Target, a rhodanese-related sulfurtransferase from Actinomycetes (possibly a single domain of it): MTARIGRDELKAAIDAGTVTVVDALGGEYYAKQHLPGAVPLVAADVDAQAPALLPDRGAAIVTYCSNPACPNSGQVADRLTALGYTHVRKYREGIEDWVSAGLPTESA

Starting binder, a nanobody (VHH): QVQLQESGGGLVQPGGSLRLSCAASGFTVYDHWMSWVRQAPGEGREWVSVIMPKTNIKYYVDSVKGRFTIARDNVKNTLYLLMDSLKSDDTAVYYCAKFGIGEDYKVEFYWGQGTQVTVSS

Predicted starting complex, target first:
Amino acid sequence: MTARIGRDELKAAIDAGTVTVVDALGGEYYAKQHLPGAVPLVAADVDAQAPALLPDRGAAIVTYCSNPACPNSGQVADRLTALGYTHVRKYREGIEDWVSAGLPTESA
Amino acid sequence: QVQLQESGGGLVQPGGSLRLSCAASGFTVYDHWMSWVRQAPGEGREWVSVIMPKTNIKYYVDSVKGRFTIARDNVKNTLYLLMDSLKSDDTAVYYCAKFGIGEDYKVEFYWGQGTQVTVSS
Repeated sequence: MTARIGRDELKAAIDAGTVTVVDALGGEYYAKQHLPGAVPLVAADVDAQAPALLPDRGAAIVTYCSNPACPNSGQVADRLTALGYTHVRKYREGIEDWVSAGLPTESA
Repeated sequence: QVQLQESGGGLVQPGGSLRLSCAASGFTVYDHWMSWVRQAPGEGREWVSVIMPKTNIKYYVDSVKGRFTIARDNVKNTLYLLMDSLKSDDTAVYYCAKFGIGEDYKVEFYWGQGTQVTVSS
């Protein structure tokens, strides 16, 4: 079971520069709207792209996708853990929660 | 057109220092994920460091932590790799790489031609 992180803790960590945020939606969704500083990494691409995007296996990583019903963030977190990433957490409520709280987002 | 040109490589003794530069055009370094990658003779590519867009968040592969620093100069639109305490194992061609999203929304990497770093004992 992947550990979870709540919205307020995640915002604090992003502001402090202490986490890497992974957008598990990727593609057009990521291009149009993502959390500040997020890297796009979908489950199908983790094995090929994680070394490039996440070279530090000990880094604090938080995955997210749309909402609690979205499986993508957990799938990415599980794949990263299998590759030896040791500090992976999931922001379960996802970008819908972030946006509903009025927090800033970025686009590509 | 996206273009990346690395410079600053050379021959140094173990324990020495170098600063690599990557002059970028066709995009703004500050707005993009930028990476340094190295390839030693007869080996695959090793992703050395990344700097996140629009922040000062940086990551390094374990073998260079505490010795290398990735940085950017937004006025010159240039990415740097400051290398200290160099070891023979650091000998490689060093490439600057830009992360991007292609027309099909897939991840793409754009590469420079590389600059040779040789650490000779």

Residues are numbered sequentially along each chain, not by an antibody scheme. All structures and outcomes here are computed predictions, and none has been checked by experiment.

The site centres on a nonpolar patch formed by target Val39, Pro40, Ala52, Leu53 and Pro55, which the starting binder covers with Trp33, Trp47, Val50, Phe99 and Phe109. On one flank, the binder's CDR3 loop meets target Gly27 and the helical residues Glu28, Tyr30, Ala31 and Gln49. On another, CDR2 reaches target Gly17, Thr20 and Asp56. Mutations are always in the binder, and each mutant is built on and compared with the running best.

## Mutant 1: two CDR2 positions

Met52Tyr/Lys54Arg is predicted to bind better than the start. Met52 only grazes target Thr20 and Gly37, whereas Tyr52 rests against Thr20 and Val39 and hydrogen-bonds to the backbone of target Leu53. Position 54 stays peripheral, moving from target Glu106 to Ser107. Tyrosine's combination of ring and hydroxyl is a plausible source of the gain, though neither mutation is tested alone. Both are carried forward.

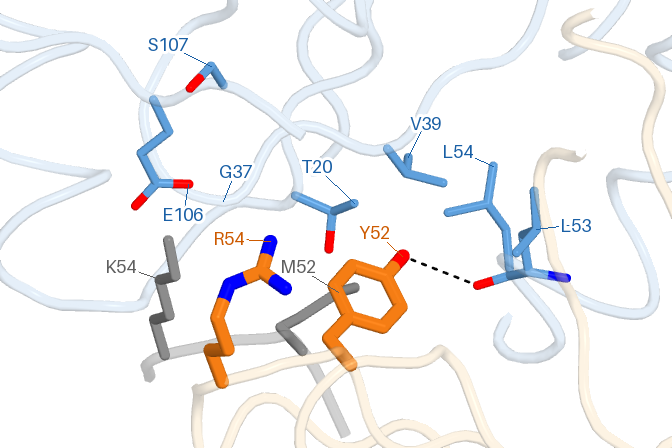
Met52Tyr/Lys54Arg near target Thr20, Val39, Leu53 and Glu106, with old side chains gray, new ones orange and target residues blue. Each close-up shows one of several predicted models, with close polar atoms joined by dashes; only those that persist from model to model count as bonds in the text.

## Mutant 2: nonpolar swaps in CDR2 and CDR3

Val50Leu/Arg54Leu/Ile101Phe/Val107Leu brings a large predicted loss. In the running best, Val50 lies on target Pro55, Ile101 on target Tyr30 and Pro40, and Val107 on target Gln49. All three side chains grow, so crowding is possible, but the mutant cannot be placed reliably and its contacts are unknown.

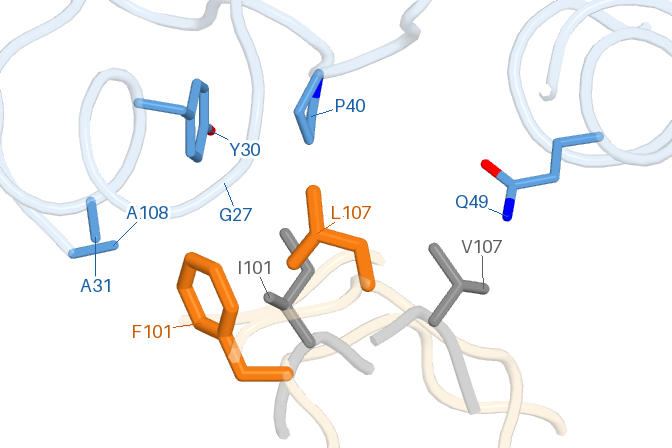
Ile101Phe/Val107Leu with target Tyr30, Ala31, Pro40 and Gln49.

## Mutant 3: positions 35 and 54

With Ser35Leu/Arg54Ser, predicted binding is much weaker. Ser35 just reaches target Ala52, and leucine may need more room than is available there. Position 54 also loses its positive charge. No dependable model of the complex emerges to separate these effects.

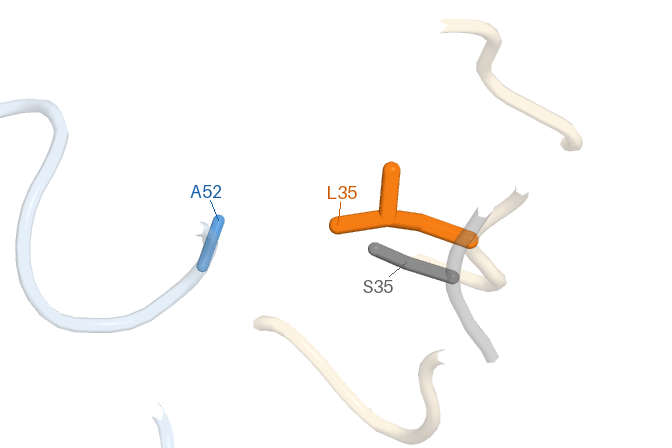
Ser35Leu beside target Ala52.

## Mutant 4: position 50

Predicted affinity falls with Val50Tyr alone. Valine offers a compact nonpolar surface to the ring of target Pro55. The mutant's binding geometry is uncertain, but a reasonable inference is that this part of CDR2 accommodates a large side chain poorly.

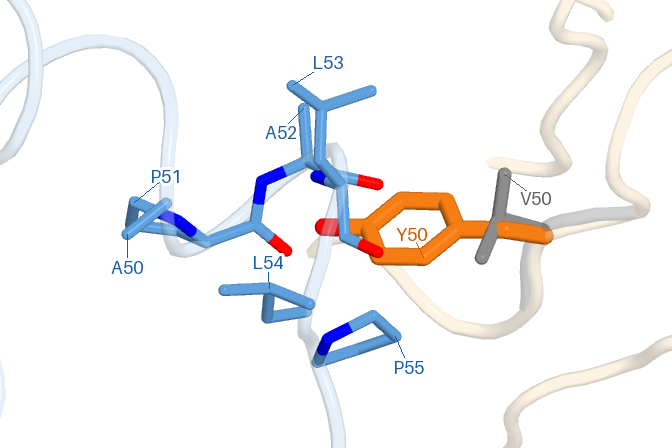
Val50Tyr laid onto the earlier design's pose, near target Ala52, Leu53 and Pro55.

## Mutant 5: positions 33 and 105

Trp33Lys/Tyr105His makes the modelled interaction far weaker. Trp33 in CDR1 covers target Tyr30, Val39, Pro40 and Leu53, while Tyr105 lies along target Gly27, Glu28 and Ala31. Lysine would bring a charge to a largely nonpolar surface, which is usually costly. That remains a guess, since the new contacts are unresolved and the histidine may contribute.

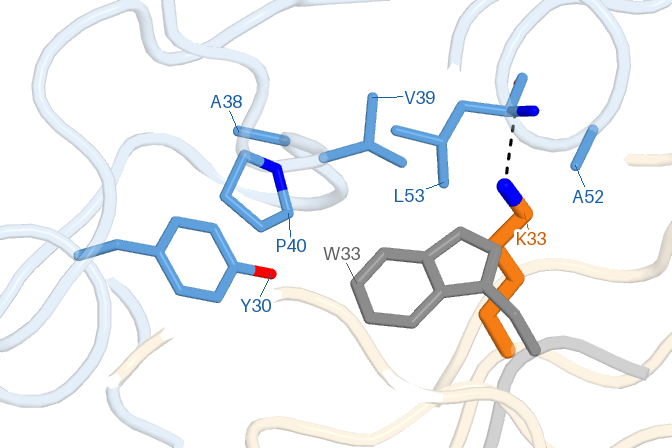
Trp33Lys among target Tyr30, Val39, Pro40 and Leu53.

## Mutant 6: aliphatic residues in CDR3

Ile101Leu/Val107Ala gives a large predicted gain. Ile101 touches target Tyr30 and Pro40, and Leu101 shifts to Tyr30 and Ala31. Where Val107 leans on target Gln49, Ala107 forms a backbone hydrogen bond with it. Binder Phe99 also reaches Gln49 and binder Tyr59 picks up target Leu54, although Tyr52 leaves target Val39.

Both mutations remove a branch next to the backbone, which may let CDR3 settle closer to the target's helices. Their separate shares are unknown, and the pair enters the running best.

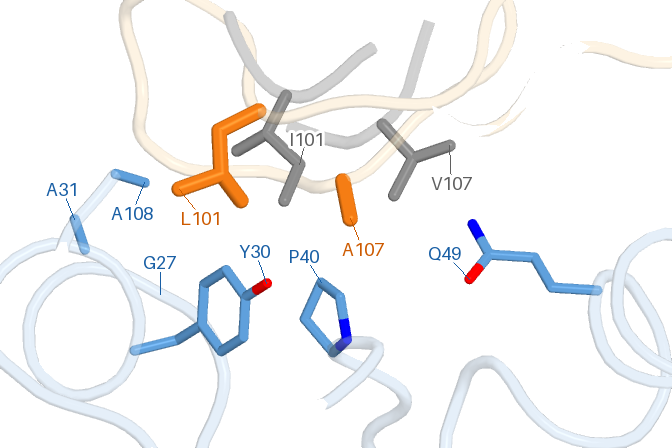
Ile101Leu/Val107Ala with target Tyr30, Ala31, Pro40 and Gln49.

## Mutant 7: CDR2 and position 105

Val50Phe/Tyr52Trp/Arg54His/Tyr105Gln is predicted to bind far worse. In the running best, Tyr52 hydrogen-bonds to target Leu53 and Arg54 now forms a salt bridge with target Glu106. Tryptophan lacks the hydroxyl, histidine is mostly neutral, and phenylalanine again enlarges position 50. Any of these could matter, as could losing the ring at 105, but there is no trustworthy structure to inspect.

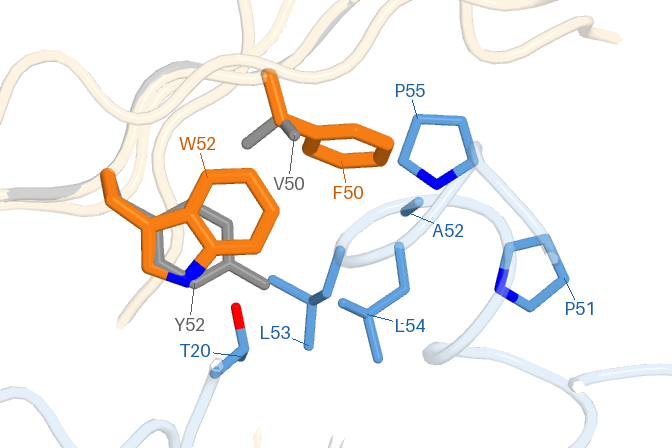
Val50Phe/Tyr52Trp laid onto the earlier design's pose, near target Thr20, Leu53 and Pro55.

## Mutant 8: position 99

The single mutation Phe99Met weakens predicted binding. Phe99 sits among target Pro40, Gln49 and Leu53, and methionine keeps Pro40 and Leu53 while trading Gln49 for Val39. Binder Trp33 gains a hydrogen bond to the Leu53 backbone but slips off target Ala38 and Pro40. A rigid, flat ring probably fills this central position better than a flexible chain does.

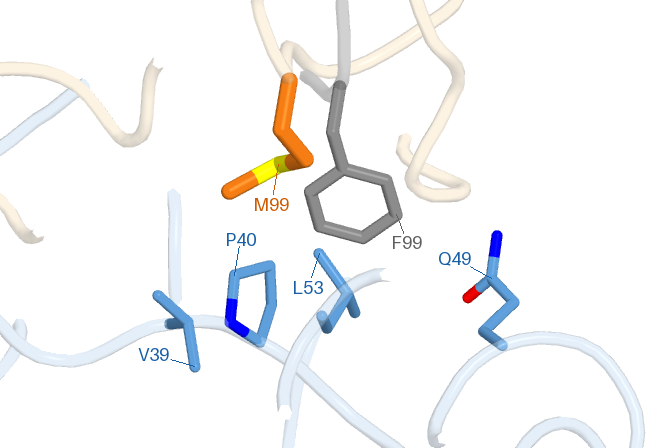
Phe99Met among target Val39, Pro40, Gln49 and Leu53.

## Mutant 9: all three CDRs

A large predicted loss follows Trp33Leu/Tyr52Met/Thr55Ile/Ala107Val. Methionine cannot reproduce the hydrogen bond from Tyr52 to target Leu53, and valine restores the branch beside target Gln49, so each earlier gain is partly reversed. Trp33 on the central patch and Thr55, which has no stable target contact, change as well. With the mutant's placement uncertain, the cause cannot be narrowed down.

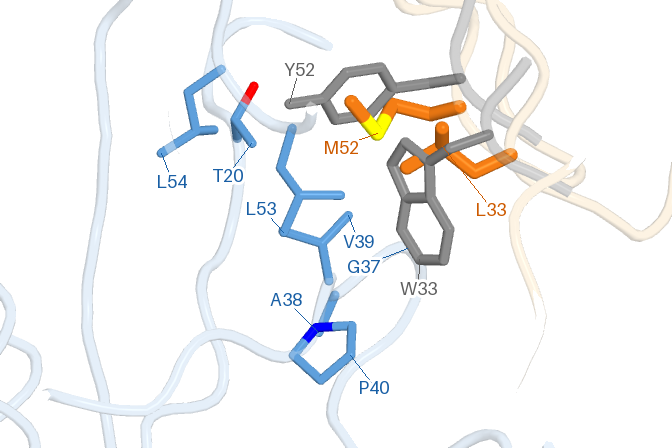
Trp33Leu/Tyr52Met near target Thr20, Val39, Pro40 and Leu53.

## Mutant 10: positions 52 and 54

Predicted affinity falls sharply with Tyr52His/Arg54Lys. The swaps look conservative, yet histidine is shorter than tyrosine and may not reach the backbone of target Leu53. Lysine keeps the charge but lacks arginine's broad guanidinium group for pairing with target Glu106. Both ideas rest on the old contacts, because the new complex is poorly defined.

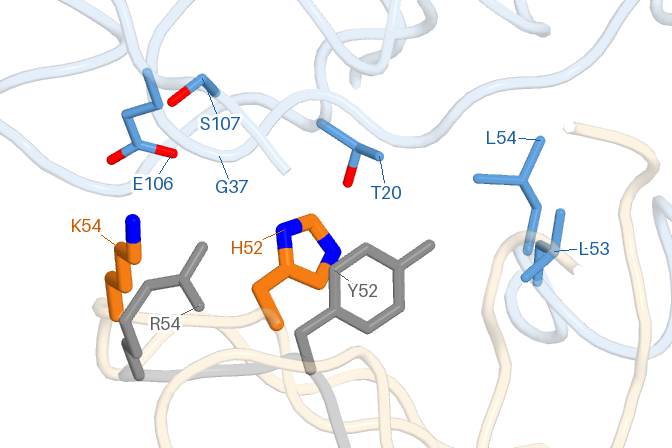
Tyr52His/Arg54Lys near target Thr20, Leu53 and Glu106.

## Mutant 11: positions 33, 52, 99 and 101

Trp33Ser/Tyr52Met/Phe99Val/Leu101Ile leaves the modelled interaction much weaker. The aromatic residues removed all contact target Leu53, and Leu101 lies on target Tyr30 and Ala31. No convincing binding mode remains. Stripping so much surface from the centre at once may be the reason, without implicating any one position.

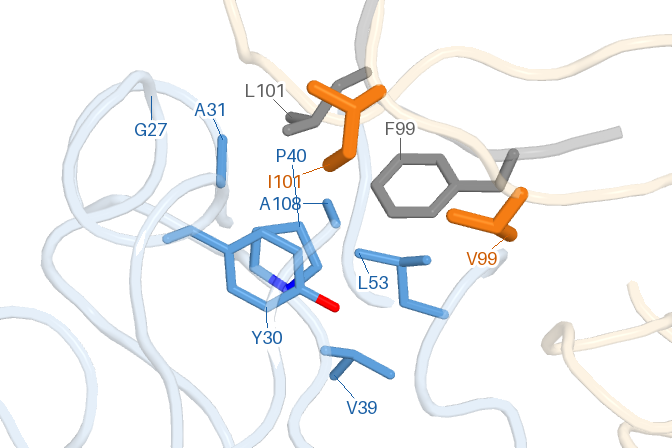
Phe99Val/Leu101Ile with target Tyr30, Ala31, Pro40 and Leu53.

## Mutant 12: aromatic residues in CDR1 and CDR3

For Trp33Tyr/Tyr105Gly, predicted binding is far weaker. Position 33 keeps a ring where tryptophan meets target Ala38, Val39, Pro40 and Leu53, but glycine leaves no side chain to cover target Gly27, Glu28 and Ala31. It could also loosen CDR3. The mutant has no reliable pose, and either mutation may be responsible.

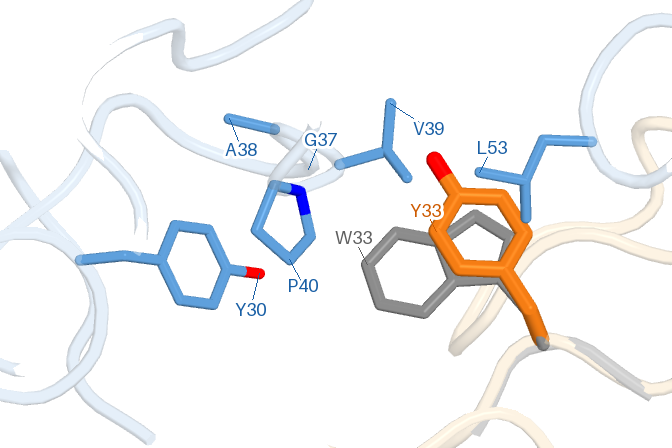
Trp33Tyr laid onto the earlier design's pose, near target Ala38, Val39, Pro40 and Leu53.

## Mutant 13: positions 57 and 105

Ile57Gln/Tyr105Trp leaves predicted affinity about the same. Trp105 covers target Gly27, Glu28 and Ala31 just as tyrosine does, suggesting that either large ring serves. Ile57 brushes target Val19 and Thr20, whereas Gln57 hydrogen-bonds to the Val19 backbone. Binder Tyr59 meanwhile loses contact with target Leu54 and Asp56, perhaps offsetting that bond. Neither mutation is kept.

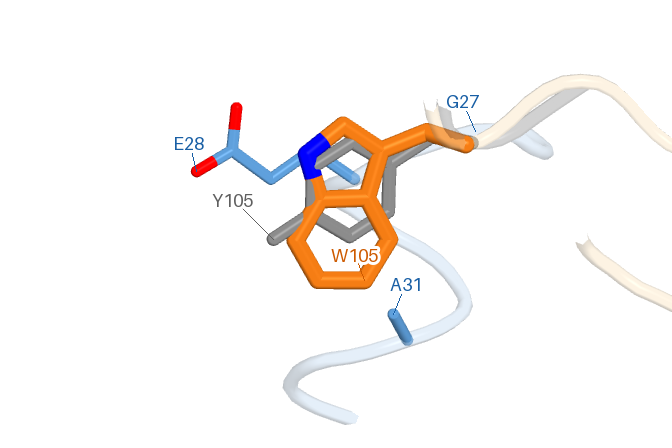
Tyr105Trp beside target Gly27, Glu28 and Ala31.

## Mutant 14: position 108

Predicted affinity rises sharply with Glu108Arg. Neither side chain makes a lasting contact with the target, so direct contacts do not explain the result. Elsewhere, binder Trp33 gives up target Ala38, Val39 and Pro40 for a hydrogen bond to the Leu53 backbone, while binder Tyr52 and Pro53 gain target Leu54 and Gly37, respectively. The charge reversal may suit the target's acidic residues at a distance, or alter how CDR3 sits. Arg108 is carried forward.

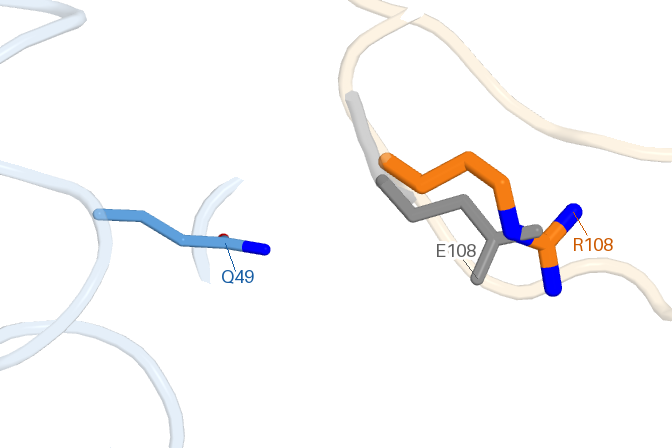
Glu108Arg with target Gln49.

## Mutant 15: CDR3 and position 33

Trp33Leu/Leu101Ile/Glu103Ser/Ala107Val is predicted to bind worse. Leu33 loses tryptophan's hydrogen bond and only skims target Val39 and Leu53. Ile101 keeps target Tyr30 but not Ala31, and Val107 touches target Gln49 without the backbone hydrogen bond. Position 103 has no steady partner either way. The loss fits the earlier preference for Leu101 with Ala107, though the other mutations may share in it.

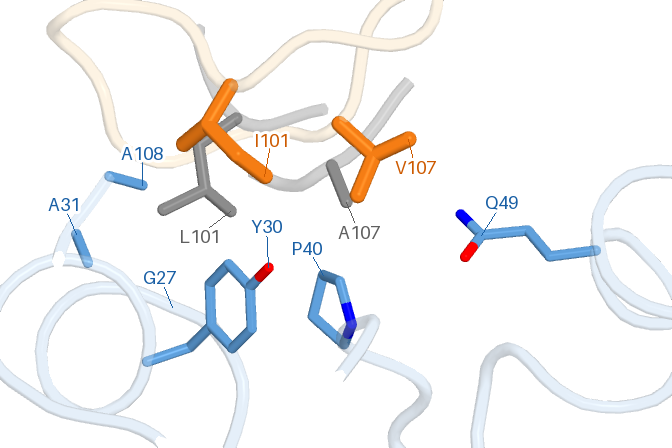
Leu101Ile/Ala107Val with target Tyr30, Ala31 and Gln49.

## Mutant 16: positions 54 and 59

Arg54Lys/Tyr59Ile produces a large predicted loss. The salt bridge from Arg54 to target Glu106 disappears, leaving lysine in faint contact with target Ser107. Ile59 still meets target Pro55 and Asp56, as tyrosine does, but binder Trp33 and Tyr52 both lose their hydrogen bonds to target Leu53. The missing polar interactions are a likely cause, although either mutation could drive the rearrangement.

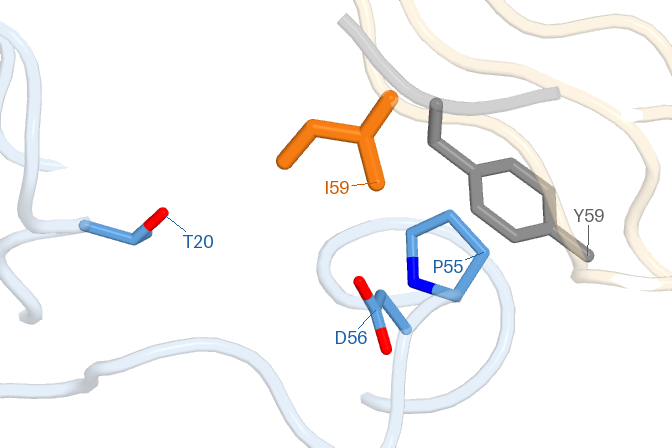
Tyr59Ile near target Thr20, Pro55 and Asp56.

## Mutant 17: CDR1 and CDR2

With Asp31Asn/Trp33Pro/Thr55Ala/Asn56Gly, the modelled interaction gets stronger. Trp33 contacts target Ala52 and Leu53, whereas Pro33 fits against Val39 and Leu53 and does without the hydrogen bond. Ala55 comes lightly against target Ile14 and Gly17, and positions 31 and 56 still have no stable contact. Binder Arg54 adds target Pro36 and Gly37, and binder Leu101 adds target Pro40, while Phe99 leaves target Val39.

A large ring at 33 is therefore dispensable in this combination. Smaller residues and altered backbone flexibility may help the loops seat, but no single mutation can take the credit. All four join the running best.

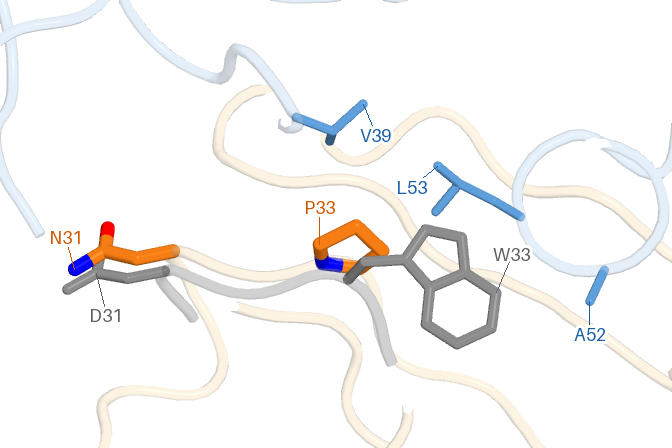
Asp31Asn/Trp33Pro with target Val39, Ala52 and Leu53.

## Mutant 18: positions 50 and 99

Val50Trp/Phe99Arg makes predicted binding much weaker. Trp50 stays on target Pro55 and adds a hydrogen bond to the Ala52 backbone. Arg99 keeps target Leu53 and replaces phenylalanine's packing with hydrogen bonds to Gln49 and the Pro40 backbone. However, binder Pro33, Tyr52 and Pro53 lose their packing against target Leu53, Leu54 and Val39, respectively. The new bonds apparently do not repay extra bulk and a charge on the nonpolar patch, and the mutant is dropped.

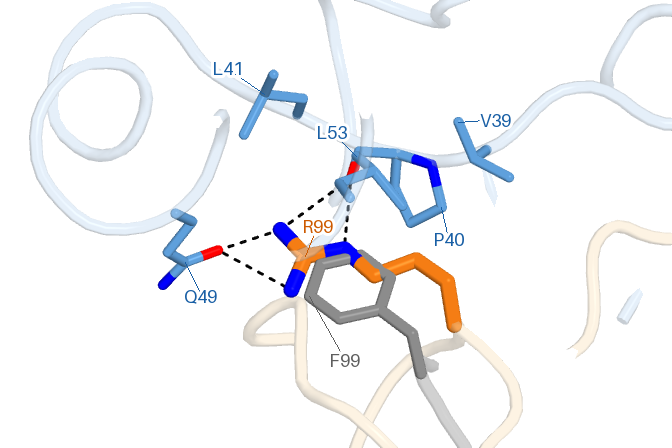
Phe99Arg among target Val39, Pro40, Gln49 and Leu53.

## The overall best

Mutant 17 is the best design and is predicted to bind far better than the start. It carries Asp31Asn/Trp33Pro/Met52Tyr/Lys54Arg/Thr55Ala/Asn56Gly/Ile101Leu/Val107Ala/Glu108Arg, and its interface is modelled with confidence.

Final sequence: QVQLQESGGGLVQPGGSLRLSCAASGFTVYNHPMSWVRQAPGEGREWVSVIYPRAGIKYYVDSVKGRFTIARDNVKNTLYLLMDSLKSDDTAVYYCAKFGLGEDYKARFYWGQGTQVTVSS

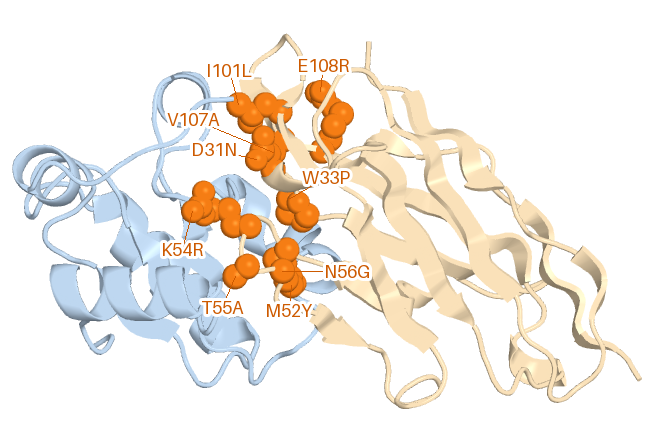
The final complex, with the target pale blue, the binder pale orange and side chains that differ from the start as orange spheres.

## What this target wants

The predictions favor close nonpolar packing around target Leu53 and nearby Val39, Pro40, Ala52 and Pro55. The binder supplies it with aromatic Phe99, compact Val50 and Pro33, and the unvaried Trp47 and Phe109. Single mutations support the choices at 50 and 99, whereas Pro33 appears only alongside other loop changes.

In CDR2, the models favor Tyr52, which hydrogen-bonds to the target's Leu53 backbone, and Arg54, which pairs with target Glu106. In CDR3, they favor Leu101 against target Tyr30 and Ala31, a large ring at 105 over target Gly27 and Glu28, and a small Ala107 whose backbone can reach target Gln49. Most of this evidence comes from combined mutations. Arginine is strongly preferred to glutamate at 108 on its own, despite having no steady contact.

The predictions argue against enlarging position 50, replacing the ring at 99, putting charge on the central patch, giving up Tyr52 or Arg54, and restoring β-branched residues at 101 and 107. Extra hydrogen bonds bring no predicted gain in the mutants where they come with the loss of Phe99.